Designing a nanobody against a Spirochaetales cupin

The target was a cupin from Spirochaetales, with the sequence: MQEKVIDSEMHGFRDVFFSKGWRVAYADYNPLGNDIAAIHKIEKHLETEEVFYLLKGSVCLVTAGQGEAIGPLICHYLKEGTLYVVDKGEWHVGVFHPGSAVLIVENEAESLSNSYELCSKDRESLKKIFI

The starting nanobody, numbered sequentially along its chain, was: QVQLVESGGGLVQAGGSLRLSCAASGSSLSNLYLGWYRQAPGKQRDFLAVIYTSGSTNYADSVKGRFTISRDNAKNTAYLQMNSLKVEDTAVYYCAAIPADDQRTLYWGQGTQVTVSS

In silico complex, binder last:
């Protein structure tokens, strides 16, 4: 049995445990990384899923469809006790409120991914749905 | 890879002002989100201020109105102007950066000591 202690002195995304085929990460609010003001792009993983589980506070998992181009931005506020699976090829980005944290399970290594730079209009739309 | 070096720390009297500098190398400042944190003895490292690549800024409530983050892209240097200093501001101050196009890893400087005397 192994114990993995989450470093409370660091904020943002950090890998906690790696295994063959998958990894566990912890992400909490970080003004530089995942505050609404820091969000300028959205991503999709072409060959792998990504799992989000709310640990505390409020986090919006934003999705934008599975097309080549982004579709409408939809904010999914994570609910306690619910496991959220981002599908292969689904545009997504996590937007955190202060005091929030999630557990993430994803592929052990970087998978084939696309990113899209959000224009000013997209970012304004995001701010309207992020409450 | 990004390297950050803080300077400008020291001893200052309460009510005084101090400007910290953070010189970056390994990446252009125009590609980085830059922040300042501080850590007092026995406490966690606390967020103070961030400047985004757009020029937008955000501040912790405890320093809003007293501290100002800025940058000079030509010098590849960020600044923290600290006014109306209090004894409670005594800490090691850290520069932090995150690449705007890869927002998973924070880079940290070594820290600079600021001591505010009454």
């Amino acid at each position: 049995m192994q114990e993995k202690v989450i470093d409370s002195e660091m904020h943002g995304f950090r890998d906690v445990f790696f295994s063959k085929g998958w990894r566990v990460a912890y992400a909490d609010y970080n003004p530089l990384g995942n505050d609404i003001a820091a969000i300028h792009k959205i991503e999709k993983h072409l060959e792998t899923e990504e799992v989000f589980y709310l640990l505390k506070g409020s986090v919006c998992l934003v999705t934008a469809g599975q097309g080549e181009a982004i579709g409408p931005l939809i904010c999914h506020y994570l609910k306690e006790g619910t496991l959220y699976v981002v599908d292969k090829g689904e545009w997504h980005v996590g937007v955190f409120h202060p005091g929030s944290a999630v557990l993430i399970v994803e592929n052990e290594a970087e998978s084939l991914s696309n990113s899209y730079e959000l224009c000013s209009k997209d970012r304004e739309s995001l701010k309207k749905i992020f409450i | 890879q990004v390297q950050l070096v803080e300077s400008g720390g020291g001893l200052v009297q309460a009510g005084g002002s101090l400007r910290l500098s953070c010189a970056a190398s390994g990446s252009s400042l125009s590609n980085l989100y830059l922040g300042w944190y501080r850590q007092a003895p026995g406490k966690q490292r606390d967020f103070l201020a961030v400047i985004y690549t757009s020029g937008s800024t955000n501040y912790a409530d405890s320093v809003k109105g007293r501290f100002t983050i800025s940058r000079d892209n030509a010098k590849n240097t960020a600044y923290l102007q600290m006014n109306s200093l209090k004894v409670e501001d005594t800490a090691v101050y850290y520069c932090a950066a995150i690449p705007a196009d890869d927002q998973r890893t924070l880079y940290w400087g070594q820290g600079t000591q600021v001591t505010v005397s009454s």

All structures and changes in binding were predicted by computation, and none was confirmed by experiment.

In the first round, A96F, I98V and D101S together were predicted to be strongly unfavorable for binding relative to the starting design, which served as the baseline. In the binder's CDR3, A96 had grazed target L32, I98 had rested against it, and the backbone of D101 had hydrogen-bonded to target K41. The variant could not be placed reliably on the target, so no single swap could be blamed.

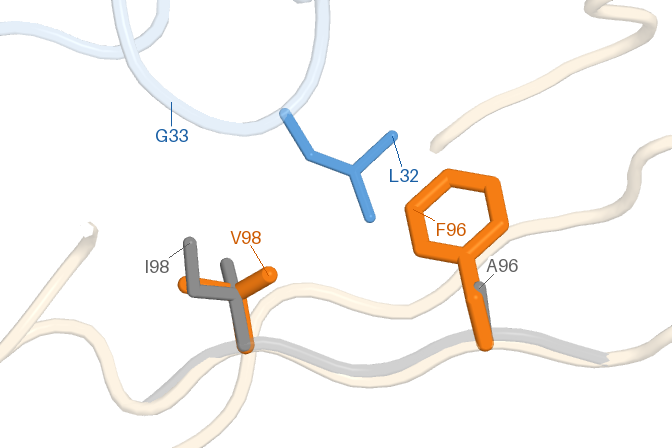
I98V and A96F overlaid on the baseline pose near target L32 and G33, with old side chains gray, new ones orange and target residues blue. Each close-up shows one of several predicted models, with close polar atoms joined by dashes; the text goes by what most predictions agree on, which may be fewer bonds.

The second round assessed Y52R, D101S and L106W; the binder was predicted to fall far below the baseline. In CDR2, Y52 had hydrogen-bonded to the backbone of target P31 and lain against target A37 and A38, while L106 in CDR3 had only brushed target H11, N30 and L32. No dependable pose emerged, although a charged arginine would plausibly suit the two alanines less well than a ring.

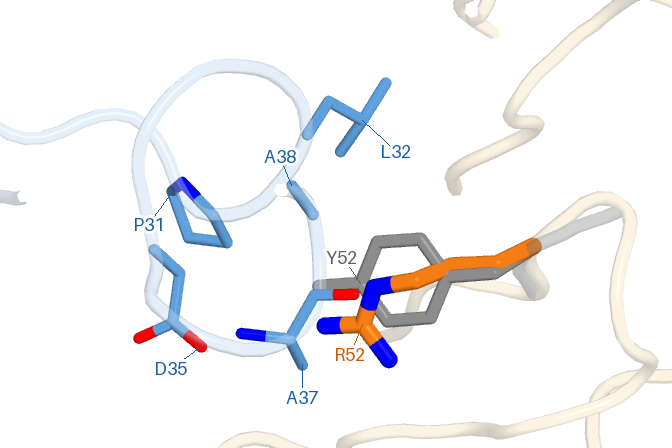
Y52R overlaid on the baseline pose beside target P31, A37 and A38.

Predicted binding with Y33M, G35D and R104I worsened sharply in the third round. In CDR1, Y33 had contacted target L32 and A38, bonding to the latter's backbone, and G35 had lain at the edge of target L32. R104 in CDR3 had formed a salt bridge with target E106. Losing that bridge and placing a carboxylate near a leucine may both have been costly, but there was no trustworthy complex to inspect.

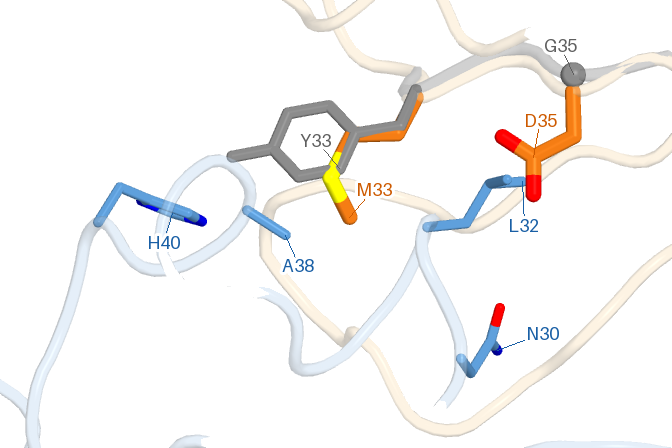
Y33M and G35D overlaid on the baseline pose near target L32 and A38.

In the fourth round, Y33N with N58R was computed to be strongly favorable for binding. The smaller N33 still touched target L32 and hydrogen-bonded to the backbones of both target L32 and A38. In CDR2, N58 had scarcely reached target D35, whereas the longer R58 bonded to target Y29. Binder I98 also gained contact with target G33, and binder R104 a salt bridge with target E50. Better polar pairing was a likely cause, though the swaps were not separated. Both entered the new baseline.

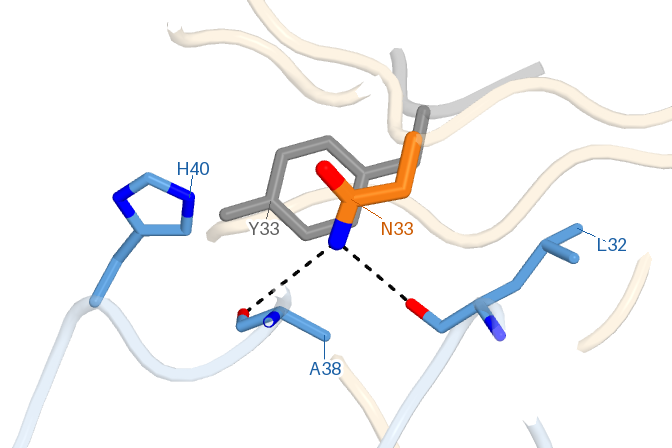
Y33N beside target L32, A38 and H40.

The fifth round tested L34Y, V50A and R104F; the modelled binder underperformed the baseline. Position 34 in CDR1 stayed marginal to target L32, while shortening V50 in CDR2 largely withdrew it from that leucine. F104 kept the arginine's contact with target F13 and removed a positive charge near target R23, but gave up the salt bridges to target E50 and E106. Binder N33, Y37 and F47 also lost their hold on target L32, suggesting that both packing and charge pairing suffered.

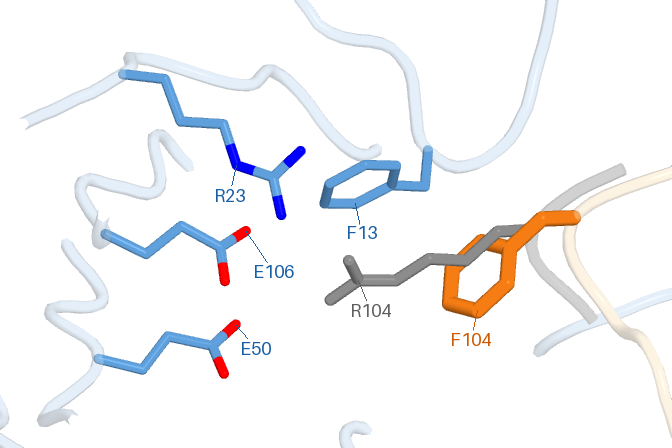
R104F among target F13, R23, E50 and E106.

Computed binding with G35N, Y52V and D102R worsened greatly in the sixth round. Binder G35 and the CDR3 residue D102 had only skimmed target L32 and K41, respectively, and valine could not supply the hydroxyl that Y52 offered to the target backbone. Without a credible pose, the cause remained uncertain.

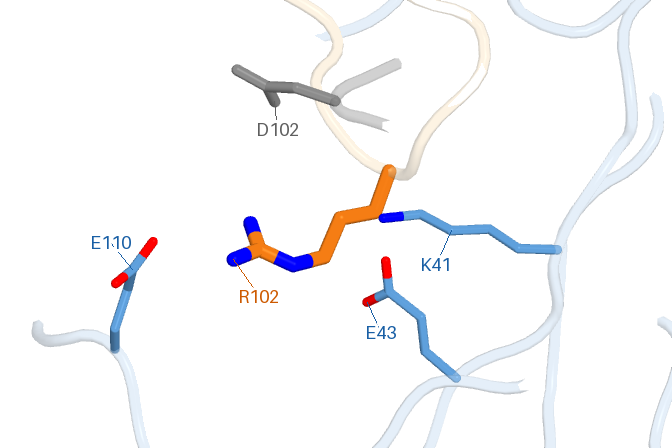
D102R overlaid on the baseline pose near target K41, E43 and E110.

In the seventh round, I98R with L106N was predicted to be highly unfavorable. R98 still lay against target L32 and G33, probably a poor setting for a charge, and N106 kept only a faint contact with target N30. Binder F47 lost target L32, binder Q103 its bond to the backbone of target A38, and binder R104 its bridge to target E50. New hydrogen bonds to target E9 and D35 evidently did not compensate.

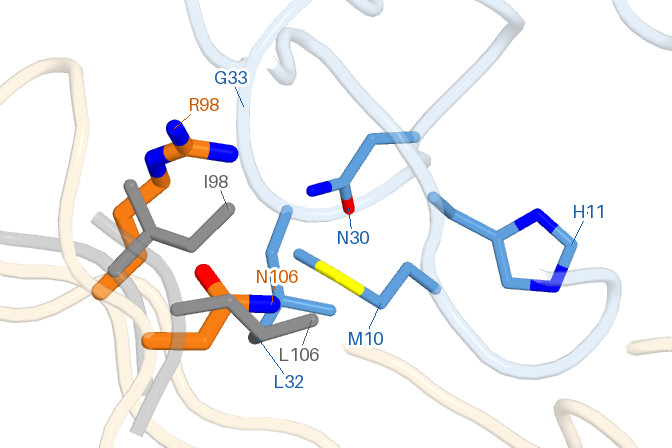
I98R and L106N near target H11, N30, L32 and G33.

The eighth round assessed T53L and A97G; the binder was expected to perform about like the baseline. Position 53 in CDR2 traded a hydrogen bond with target H40 for nonpolar contact with the same residue, perhaps an even exchange. Position 97 in CDR3 remained peripheral to target L32. Neither swap was kept.

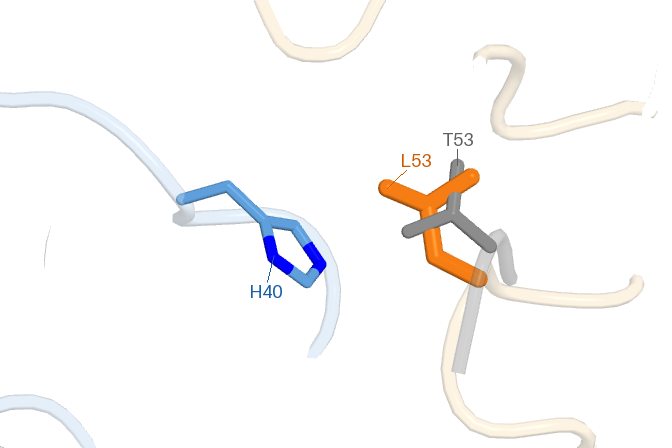
T53L beside target H40.

Modelled binding with G35T, R58K and I98L deteriorated severely in the ninth round. The swaps altered the binder's hydrogen-bond partner for target Y29 and two residues beside target L32, and no reliable complex resulted. Every replacement of binder G35 had now ended this way, hinting at little room for a side chain there, although other swaps always accompanied it.

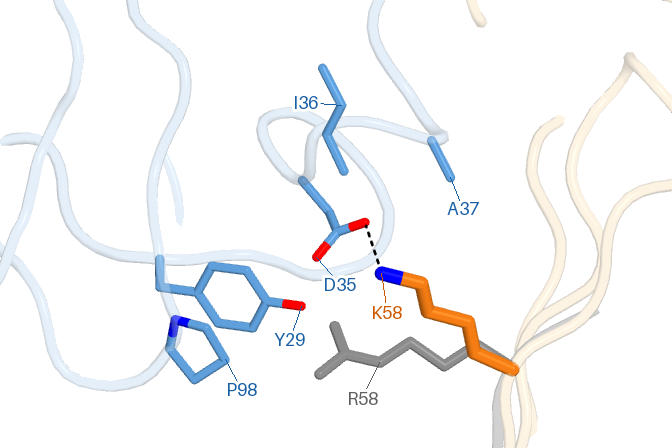
R58K near target Y29, D35 and P98.

In the tenth round, V50Y with Y52L was computed to be very unfavorable for binding. The bulkier Y50 leaned on target P31 instead of target L32. L52 still covered target A37 and A38 but could not hydrogen-bond to the backbone of target P31. These losses apparently outweighed a new bond from the backbone of binder A100 to target H40.

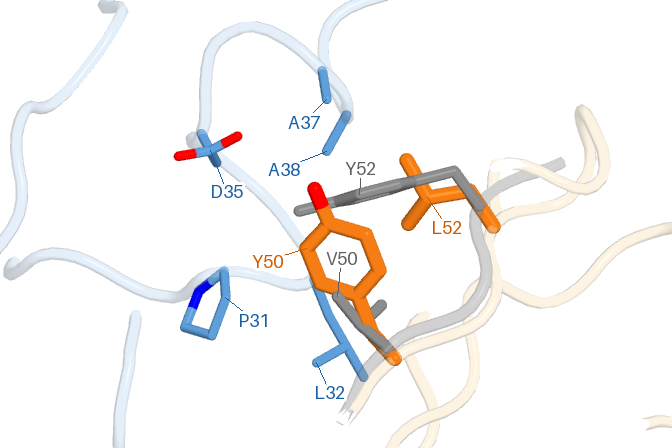
Y52L and V50Y beside target P31, L32, A37 and A38.

The eleventh round examined Y52F, R58K and L106I; the binder was predicted to underperform the baseline. F52 preserved the contacts with target A37 and A38 but lacked the hydroxyl that bonded to target P31. K58 retained the bond to target Y29 and added a salt bridge with target D35, while I106 remained marginal. Framework residues Y37 and Q39 gained bonds to target N30 and E9. Amid these gains, the missing hydroxyl was the likeliest liability.

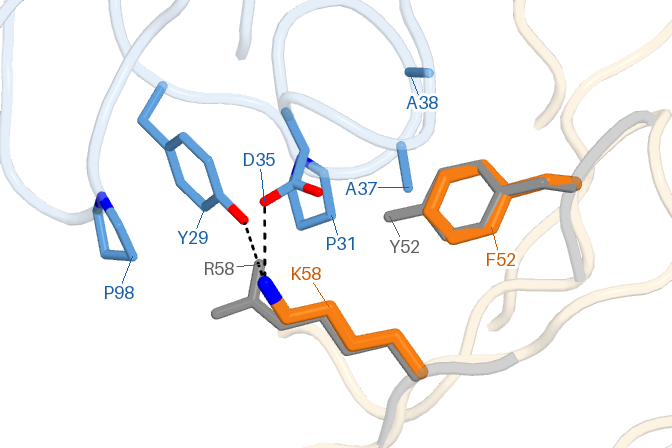
Y52F and R58K near target Y29, P31, D35 and A37.

Predicted binding with A96S, D101N and L106S worsened in the twelfth round. S96 grazed target L32 as alanine had, N101 lost the backbone hydrogen bond to target K41, and S106 made no lasting contact. Removing a negative charge near that lysine may also have mattered. The framework bonds to target N30 and E9 appeared again, but the baseline was retained.

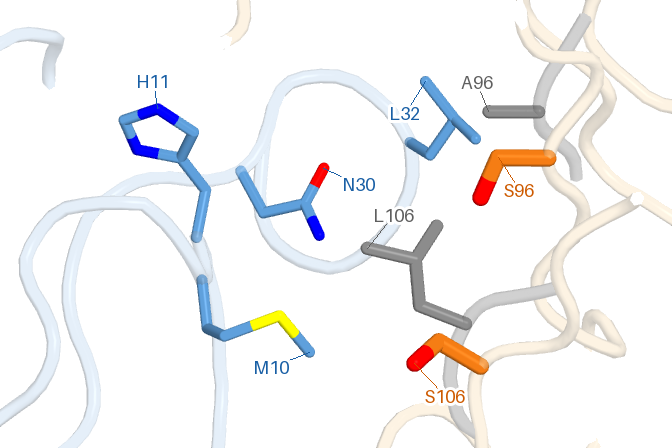
L106S and A96S near target H11, N30 and L32.

In the thirteenth round, L34V, I98V and Q103P were together predicted to be favorable for binding. V34 stayed at the fringe of target L32, and V98 kept the isoleucine's contacts with target L32 and G33. In CDR3, P103 gave up hydrogen bonds to the backbones of target G33 and A38 and settled against that glycine. The contacts alone did not explain the gain, though proline may have stiffened the loop in a useful shape. All three swaps joined the baseline, showing that I98V, discarded in the first round, was acceptable in different company.

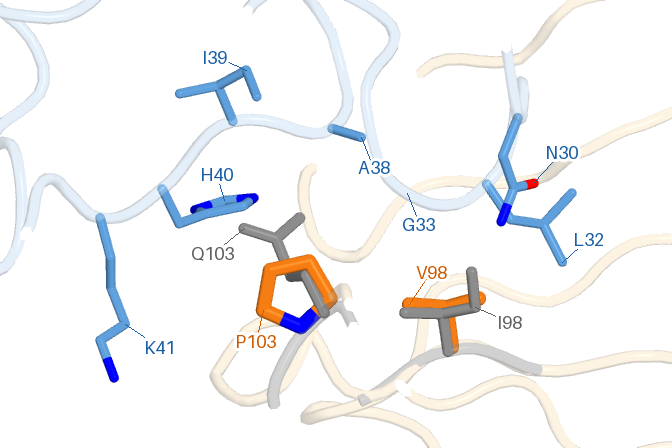
I98V and Q103P beside target L32, G33 and A38.

The fourteenth round assessed T53V, A100V and L106M; the modelled binder outperformed the baseline. V53 replaced a hydrogen bond to target H40 with nonpolar contact, and V100 in CDR3 met the same histidine as alanine had. M106 only brushed target H11, against which leucine had by then rested, and binder P103 lost its contact with target G33. Two valines may have fitted more snugly around the histidine ring, but their contribution was not isolated. All three swaps were carried forward.

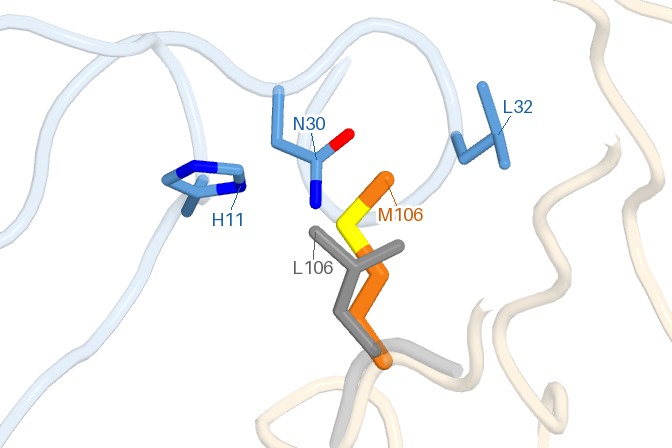
L106M near target H11, N30 and L32.

Computed binding with N33E, Y52I and A96I worsened steeply in the fifteenth round. E33 exchanged its bond to the backbone of target L32 for one to target H40, and I52 kept only a glancing contact with target A37. Although I96 reached target L32, binder Y37 lost that contact, and binder V53 and V98 parted from target H40 and G33. Losing the tyrosine's broad footprint and both backbone bonds probably outweighed the contacts gained.

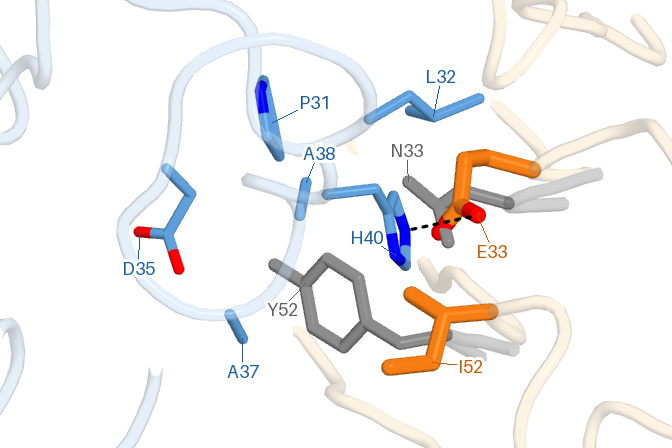
Y52I and N33E beside target P31, L32, A37 and H40.

The best design came from the fourteenth round and carried Y33N, L34V, T53V, N58R, I98V, A100V, Q103P and L106M. Its interface was modelled with confidence, and it was predicted to bind far better than the start.

Its sequence was: QVQLVESGGGLVQAGGSLRLSCAASGSSLSNLNVGWYRQAPGKQRDFLAVIYVSGSTRYADSVKGRFTISRDNAKNTAYLQMNSLKVEDTAVYYCAAVPVDDPRTMYWGQGTQVTVSS

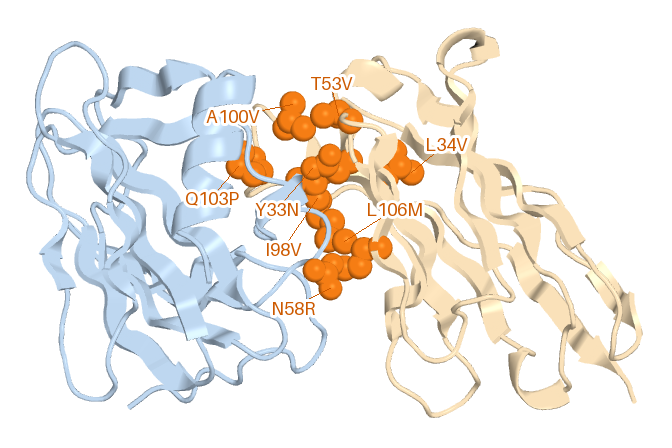
The whole final complex, with the target pale blue, the binder pale orange and side chains that differ from the start as orange spheres.

Overall, the predictions favored a binder that surrounded target L32 with uncharged side chains, namely Y37, F47, V50 and V98, while bonding to the backbone of that target loop. The binder's N33 supplied a compact amide for this purpose, and Y52 supplied both a hydroxyl for target P31 and a ring for target A37 and A38. Around this center, the preferred binder had arginine at 58 for target Y29 and D35, arginine at 104 for target F13, E50 and E106, valines at 53 and 100 against target H40, and aspartate at 101 beside target K41. It also accommodated proline at 103.

The predictions disfavored designs that replaced binder Y52 or G35, put a charge at binder positions 33 or 98, shrank or enlarged V50, or removed the charges of D101 or R104. Because the swaps always came in groups, these preferences remained inferences, with the retention of Y52 the most repeatedly supported.